Shaping a nanobody against a TetR family regulator

A tyrosine on one of the target's helices marks this site, meeting both the ring and the backbone of a binder phenylalanine. The target is a TetR family transcriptional regulator from the Terrabacteria group, and the binder is a nanobody.

Target: MSNLTLNQVVRESITEALLRLMRNKEFGKIKIKEITDLAGVGRVSFYRNFGSKKEVVIQQLNEITKKWCCIHHDQLHGFKDYLPLLEELKPILVVLKMSNSTNLLYDYLYKSLLPKMDNPRKGYVLEMYAGMFFGIMNHWMRNGFKENQEELRDYLNCFDKYPLEKEIL

Starting binder: QVQLQESGGGLVQPGGSLRLSCAASGDIFNVLQMGWYRQSPGKQRELVATINLFGIKLHVYSVKGRFTISRENAKNAWYLQMNSLKPEDTGVYYCHADVNFDGESWGQGTQVTVSS

A model of the two together, with the target as the first chain:
Amino acid sequence: MSNLTLNQVVRESITEALLRLMRNKEFGKIKIKEITDLAGVGRVSFYRNFGSKKEVVIQQLNEITKKWCCIHHDQLHGFKDYLPLLEELKPILVVLKMSNSTNLLYDYLYKSLLPKMDNPRKGYVLEMYAGMFFGIMNHWMRNGFKENQEELRDYLNCFDKYPLEKEIL
Amino acid sequence: QVQLQESGGGLVQPGGSLRLSCAASGDIFNVLQMGWYRQSPGKQRELVATINLFGIKLHVYSVKGRFTISRENAKNAWYLQMNSLKPEDTGVYYCHADVNFDGESWGQGTQVTVSS
Repeated sequence: MSNLTLNQVVRESITEALLRLMRNKEFGKIKIKEITDLAGVGRVSFYRNFGSKKEVVIQQLNEITKKWCCIHHDQLHGFKDYLPLLEELKPILVVLKMSNSTNLLYDYLYKSLLPKMDNPRKGYVLEMYAGMFFGIMNHWMRNGFKENQEELRDYLNCFDKYPLEKEIL
Repeated sequence: QVQLQESGGGLVQPGGSLRLSCAASGDIFNVLQMGWYRQSPGKQRELVATINLFGIKLHVYSVKGRFTISRENAKNAWYLQMNSLKPEDTGVYYCHADVNFDGESWGQGTQVTVSS
């Protein structure tokens, strides 16, 4: 059993509560009170940990992605090397689809790929990557997640000749 | 809140090397991207390098081939390996993080001086 801080326990309870609500309700209609009631915490505790319910989702996306990328970073050379991350993300992708909030996925990809930019060329490349990751995940969601990893790799063979640029100037 | 602490600055001769370290603490799950900035006396703080969660690195042209940003997610730490240092690299180097959509955090800065 890992040692979690009280704040980590509160954050996890809030996240679990929000994701459960998103299975049954449109994201925009979920009230902070519903989240805090289900999580068993006060409204003050919510705002000590998150600025908004949107941030709860973004932090969960980031936590999953960060953990996966940390484990696999030496193996990530091309675009298709990221396809197994989709399996780690699937539970949250399901609730994003169910709650009509797939825009949060794009917001996350945009913010996680594009630093503050002062060069238009770099912005185009990185936003194109965000769009590519989003398009694959969004289409998979629209198809009801029916394709397995072998099928996705096969369908995306066109990317074999377009490596992901890891050093942007 | 995310707190950043730099270390590894110092005095080196031209052609020498330094490795800057940045340790993040606090609400680190909010960190989306990490960067290094530097500031020479009388000048504005300027970007040196960034790295994102996907391992994509950006280095400004003036340090290309000489500096390398890297990260160690298990320690919530980021590094700047600085090789072939020039007197023009002298300045205070700041660790920087993009947090959430609108926030940022800065370290206190560490001095790098390149001189004979």

Every structure and outcome here is computed, not measured. Numbering is sequential along each chain, not an antibody scheme. Swaps always change the binder, whose binding loops are CDR1 to CDR3. Each variant is built on and compared with the current lead, initially the starting binder.

Problem 1. Could G55W in CDR2 boost predicted affinity?

Solution. Yes, it likely boosts binding greatly. Gly55 only grazes target Lys166, whereas tryptophan lies against target Cys69, Cys70 and His73. Covering this helix may help here, though neighbouring contacts also rearrange, so the ring itself may not be the cause. The swap is kept.

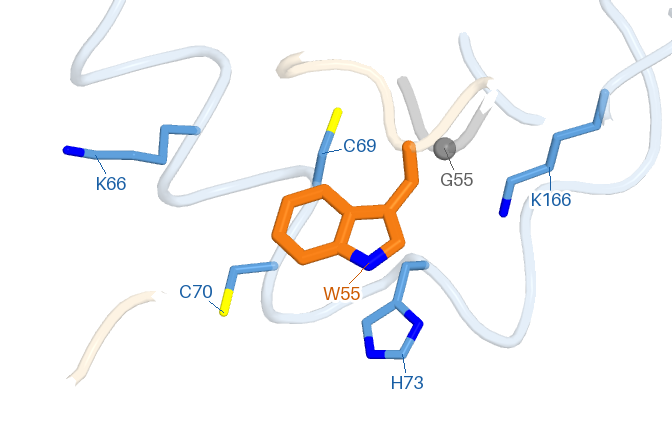
G55W near target Cys69, Cys70 and His73, with the old residue gray, the new orange and the target's residues blue. Each close-up shows one of several predicted models, with close polar atoms joined by dashes; some don't hold up in repeat predictions, and the text doesn't count them.

Problem 2. Do F54M and W55E in CDR2 sacrifice predicted binding strength?

Solution. Yes, modelled strength falls. Met54 retains target Tyr82 and Leu113 but trades Thr65 for Cys69 and Phe133. Glu55 exchanges target Cys70 for Leu76. This largely nonpolar patch may prefer the rings, but neither swap is isolated. The current lead stands.

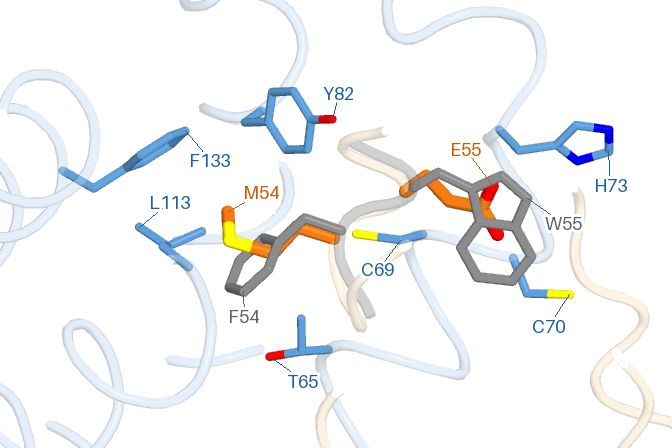
F54M and W55E near target Cys69, His73, Tyr82 and Leu113.

Problem 3. Would you expect F29Y and L32N in CDR1, with W55L, to destabilise the complex?

Solution. Yes, it is likely destabilised. Tyr29 loses target Arg11 and Gln59, Asn32 leaves target Lys111 to hydrogen-bond with Asn62, and Leu55 reaches only target His73. Reduced surface coverage may explain the decline. None is kept.

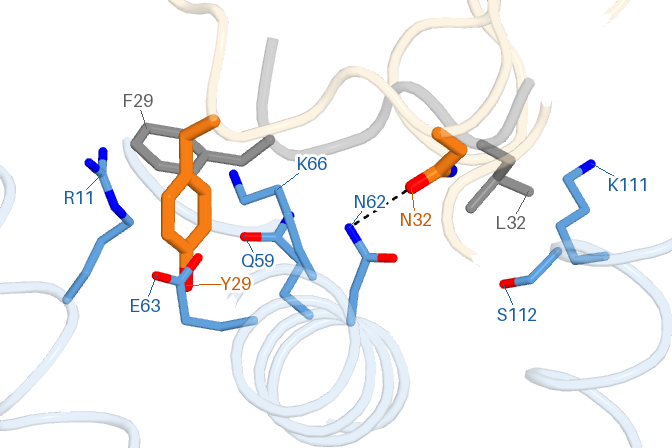
F29Y and L32N near target Arg11, Gln59, Asn62 and Lys111.

Problem 4. Could W55F and I56Y in CDR2 raise computed affinity?

Solution. No, predicted binding is reduced. Phe55 leaves the target's cysteines for Leu76 and His77, while Tyr56 exchanges target Lys166 for Val125, Leu164, Glu165 and Glu167. Extra bulk at 56 may displace the loop. Both are dropped.

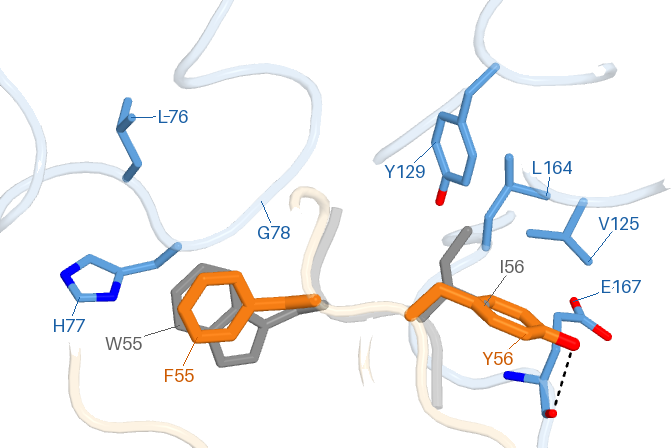
W55F and I56Y near target Leu76, His77 and Leu164, with the old binder overlaid on the new pose.

Problem 5. Do F29S in CDR1 and L53W in CDR2 sacrifice modelled strength?

Solution. No, predicted strength improves. Ser29 gives up the ring's contacts but hydrogen-bonds to target Glu63. Trp53 spans target Lys66 and Cys70, where leucine met Asn62 and Lys66. Either the polar bond or the broader ring could be responsible, and both carry forward.

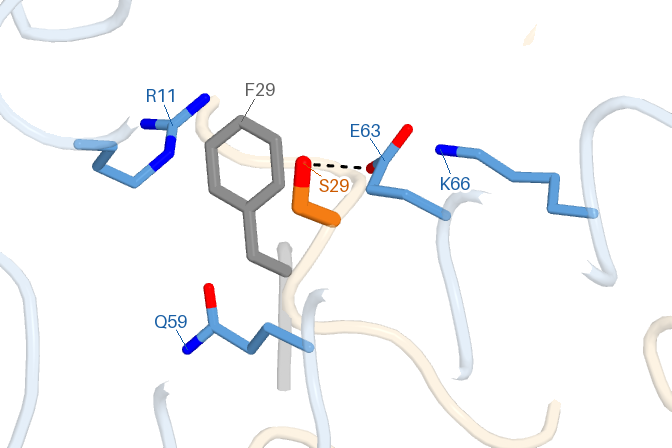
F29S near target Arg11, Gln59 and Glu63.

Problem 6. Would you expect D27S in CDR1, F54M in CDR2 and E104L in CDR3 to destabilise the complex?

Solution. Yes, the predicted loss is large. In the current lead, Asp27 pairs with target Arg11, Phe54 nestles among target Tyr82, Tyr108, Leu109 and Leu113, and Glu104 brushes target Lys116. The variant cannot be placed reliably, so its contacts offer no explanation. It is discarded.

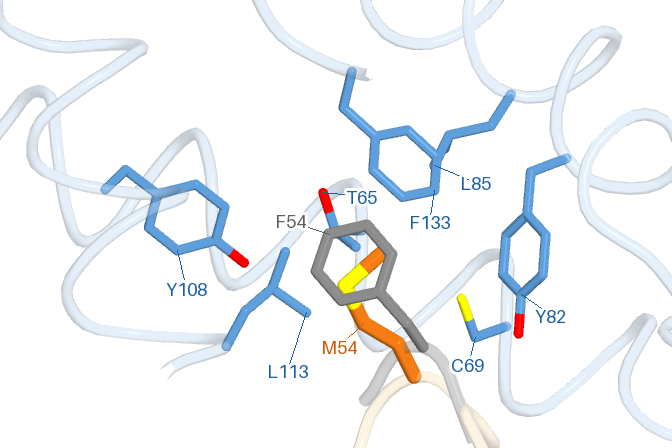
F54M near target Tyr82, Tyr108 and Leu113.

Problem 7. Could G26S, H59Q and F101Y, one in each loop, boost predicted affinity?

Solution. No, computed binding falls sharply. Phe101 rests against target Lys54, Ile58, Asp107 and Lys111, but Tyr101 finds no lasting partner, perhaps because its hydroxyl fits poorly. Gln59 shifts its backbone pairing from target Ile168 to Glu167 and Leu169, which could also matter. Position 26 makes no stable contact either way. None is kept.

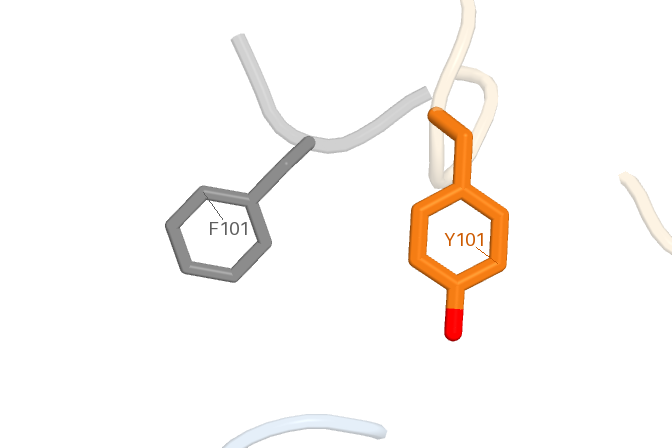
F101Y with the old binder overlaid on the new pose and no target residue near enough to draw.

Problem 8. Do V31I, H59Y and N100I, again one per loop, sacrifice computed strength?

Solution. No, predicted strength rises. Ile31 preserves the backbone bond to target Asn62. Tyr59 still pairs with target Ile168 and adds Lys122 and Glu167. Ile100 leaves target Glu55 for Ile58 and Gln59. Added nonpolar contact plausibly helps, and all three join the current lead.

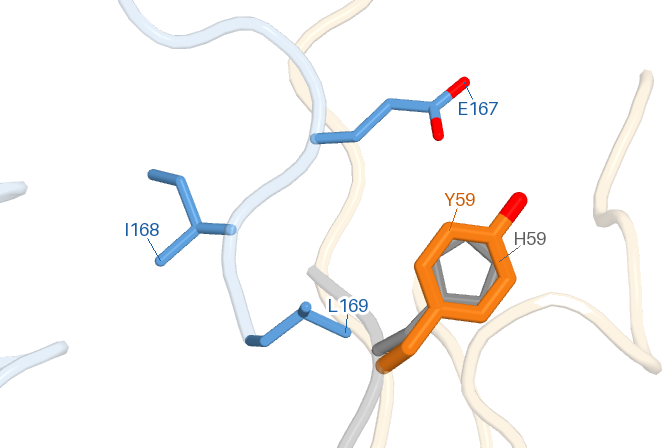
H59Y near target Glu167, Ile168 and Leu169.

Problem 9. Would you expect L32N, with L58V in CDR2 and D102G in CDR3, to destabilise the complex?

Solution. No, predicted stability stays about level. Asn32 replaces leucine's packing with a bond to the backbone of target Lys111, while Gly102 loses the salt bridge to that lysine. Val58 trades target Met117 for Leu126 and Ile168. Gains and losses may cancel. The current lead stands.

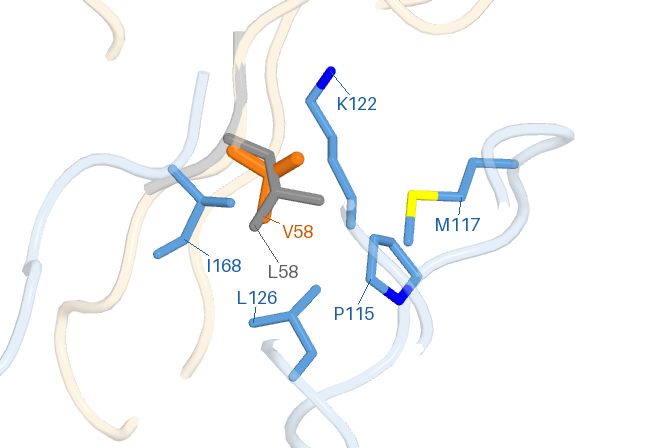
L58V near target Met117, Leu126 and Ile168.

Problem 10. Could I56V, with D98Q and I100V in CDR3, boost modelled affinity?

Solution. No, predicted binding weakens. Val56 exchanges target Leu164 and Lys166 for Leu113, and Val100 trades target Gln59 for Glu55. Position 98 remains peripheral. Binder Trp55 also loses hydrogen bonds, suggesting that CDR2 sits less well. All are dropped.

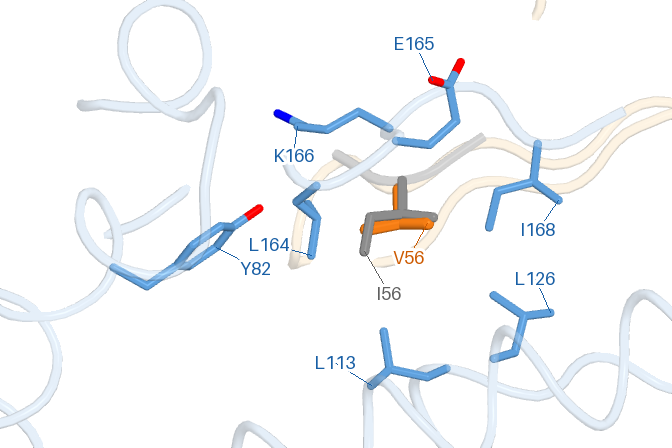
I56V near target Leu113, Leu164 and Lys166.

Problem 11. Does L58V, with F101V and G103R in CDR3, sacrifice predicted strength?

Solution. No, computed strength improves. Val58 again reaches target Leu126 and Ile168. Val101 loses target Phe50 but keeps Glu55, with which binder Arg103 forms a salt bridge that glycine cannot. That charge pairing may contribute, though no variant isolates it. All three carry forward.

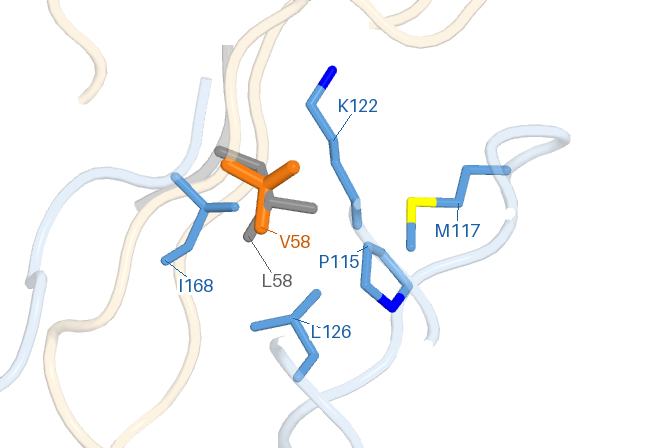
L58V near target Pro115, Lys122, Leu126 and Ile168.

Problem 12. Would you expect I31P in CDR1, with N52R and I56L in CDR2, to destabilise the complex?

Solution. Yes, predicted stability drops greatly. Pro31 loses the backbone bond to target Asn62, possibly because proline constrains the loop and lacks an amide hydrogen. Arg52 meets target Pro115 instead of bonding to Ser112, and Leu56 moves to target Leu126, Tyr129 and Ile168. The whole binder shifts, and the variant is discarded.

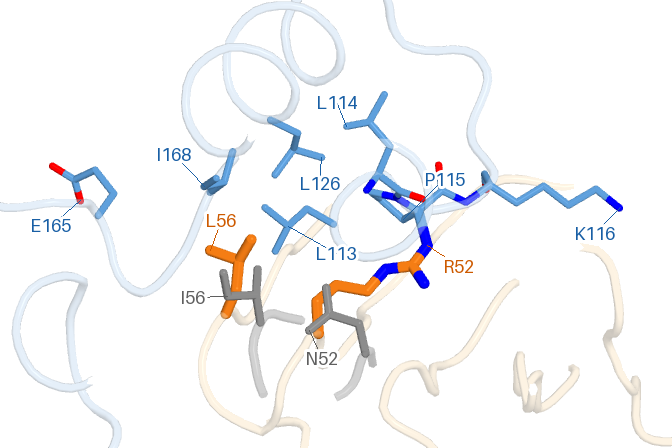
N52R and I56L near target Pro115, Leu126 and Ile168.

Problem 13. Could L32W in CDR1 boost predicted affinity?

Solution. No, it likely reduces binding. Trp32 keeps target Tyr108 and Lys111 but trades Asn62 for Ile58, and binder Ser29 loses its backbone bond to target Asn62. The larger ring may nudge the loop aside. Leucine stays.

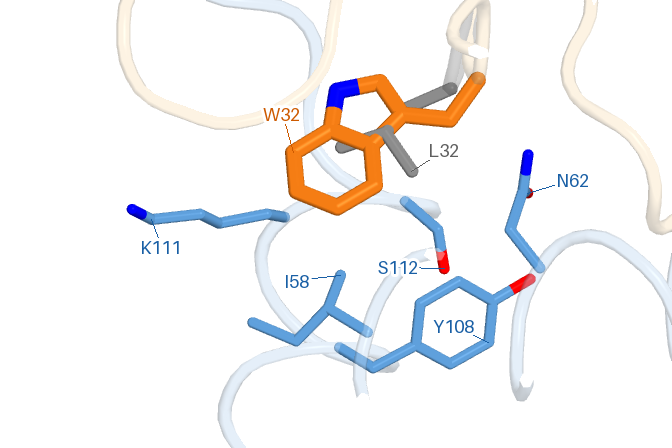
L32W near target Ile58, Asn62, Tyr108 and Lys111.

Problem 14. Do T50S and W55G in CDR2 sacrifice modelled strength?

Solution. No, predicted strength is roughly preserved. Ser50 touches target Pro115 as threonine does, while Gly55 gives up target Cys69, Cys70 and His73. The contacts do not explain why this costs so little. Perhaps swaps adopted since G55W, such as nearby L53W, make the ring dispensable. The current lead stands.

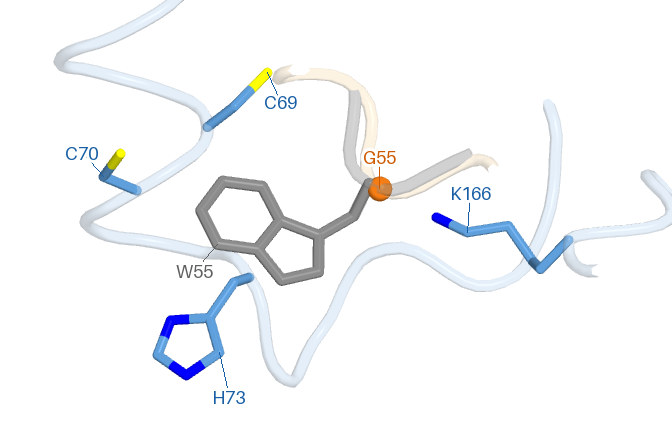
W55G near target Cys69, Cys70 and His73.

Problem 15. Would you expect F54I and I56W in CDR2 to destabilise the complex?

Solution. Yes, it is predicted to be much less stable. Ile54 keeps target Tyr82 and Leu113 and gains Cys69, but loses Thr65, Tyr108, Leu109, Ser112 and Phe133. Trp56 adds target Leu113, Tyr129 and Phe133, apparently without making up for an underfilled pocket. Neither is kept.

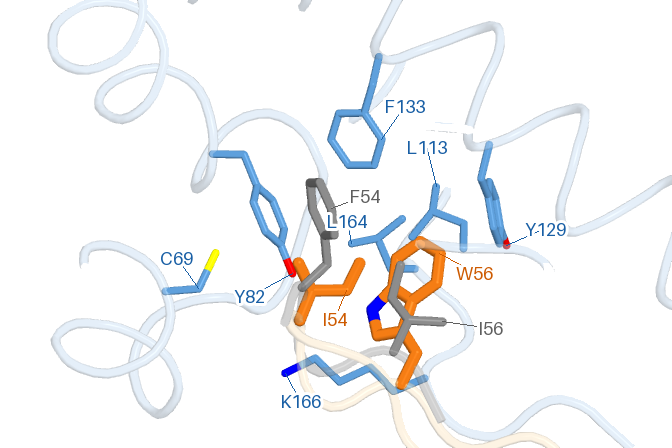
F54I and I56W near target Tyr82, Leu113, Tyr129 and Phe133.

Problem 16. Could V58D in CDR2 boost computed affinity?

Solution. No, predicted binding falls steeply. Asp58 gains a salt bridge with target Lys122 and touches Met117, but loses Pro115, Leu126 and Ile168. The bridge probably cannot repay the cost of placing a charge in nonpolar surroundings. Valine stays.

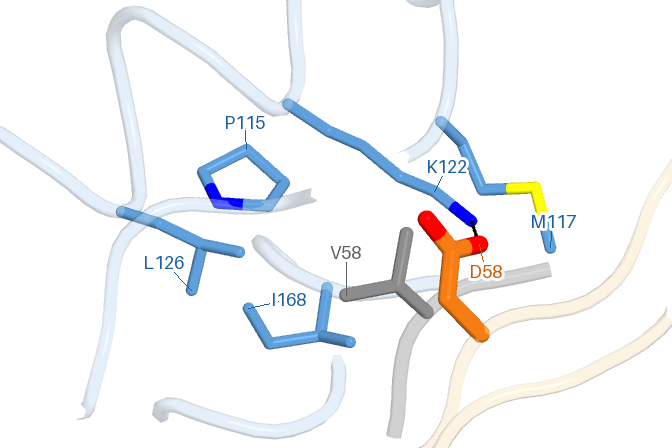
V58D near target Pro115, Lys122, Leu126 and Ile168.

The best design is the variant from Problem 11, predicted to bind far better than the start. It carries F29S, V31I, L53W, G55W, L58V, H59Y, N100I, F101V and G103R.

Final binder: QVQLQESGGGLVQPGGSLRLSCAASGDISNILQMGWYRQSPGKQRELVATINWFWIKVYVYSVKGRFTISRENAKNAWYLQMNSLKPEDTGVYYCHADVIVDRESWGQGTQVTVSS

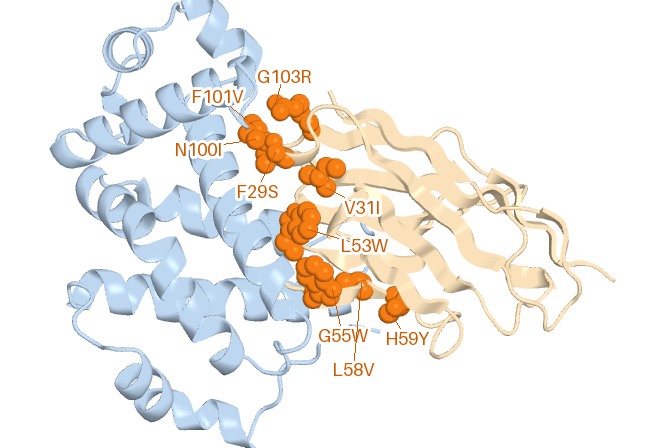
The final complex, with the target pale blue, the binder pale orange and side chains that differ from the start as orange spheres.

The predictions favor an interface centred on CDR2: phenylalanine at binder position 54 in the pocket beside target Tyr82, isoleucine at 56, a compact nonpolar residue at 58, and backbone pairing from 57 and 59 to the target's tail. Aromatic rings suit 53 and 59, although both arrive alongside other swaps. Tryptophan at 55 helps greatly at first but appears dispensable later.

Elsewhere they favor leucine at binder position 32, CDR1 backbone bonds to target Asn62, and a CDR3 combining nonpolar Ile100 with charges that complement target Glu55, Lys111 and Lys116. They argue most clearly against aspartate at binder position 58 and tryptophan at 32. With less certainty, because the swaps come in groups, they also discourage proline at 31, arginine at 52, tyrosine at 101, and replacing the binder's Phe54 or Ile56.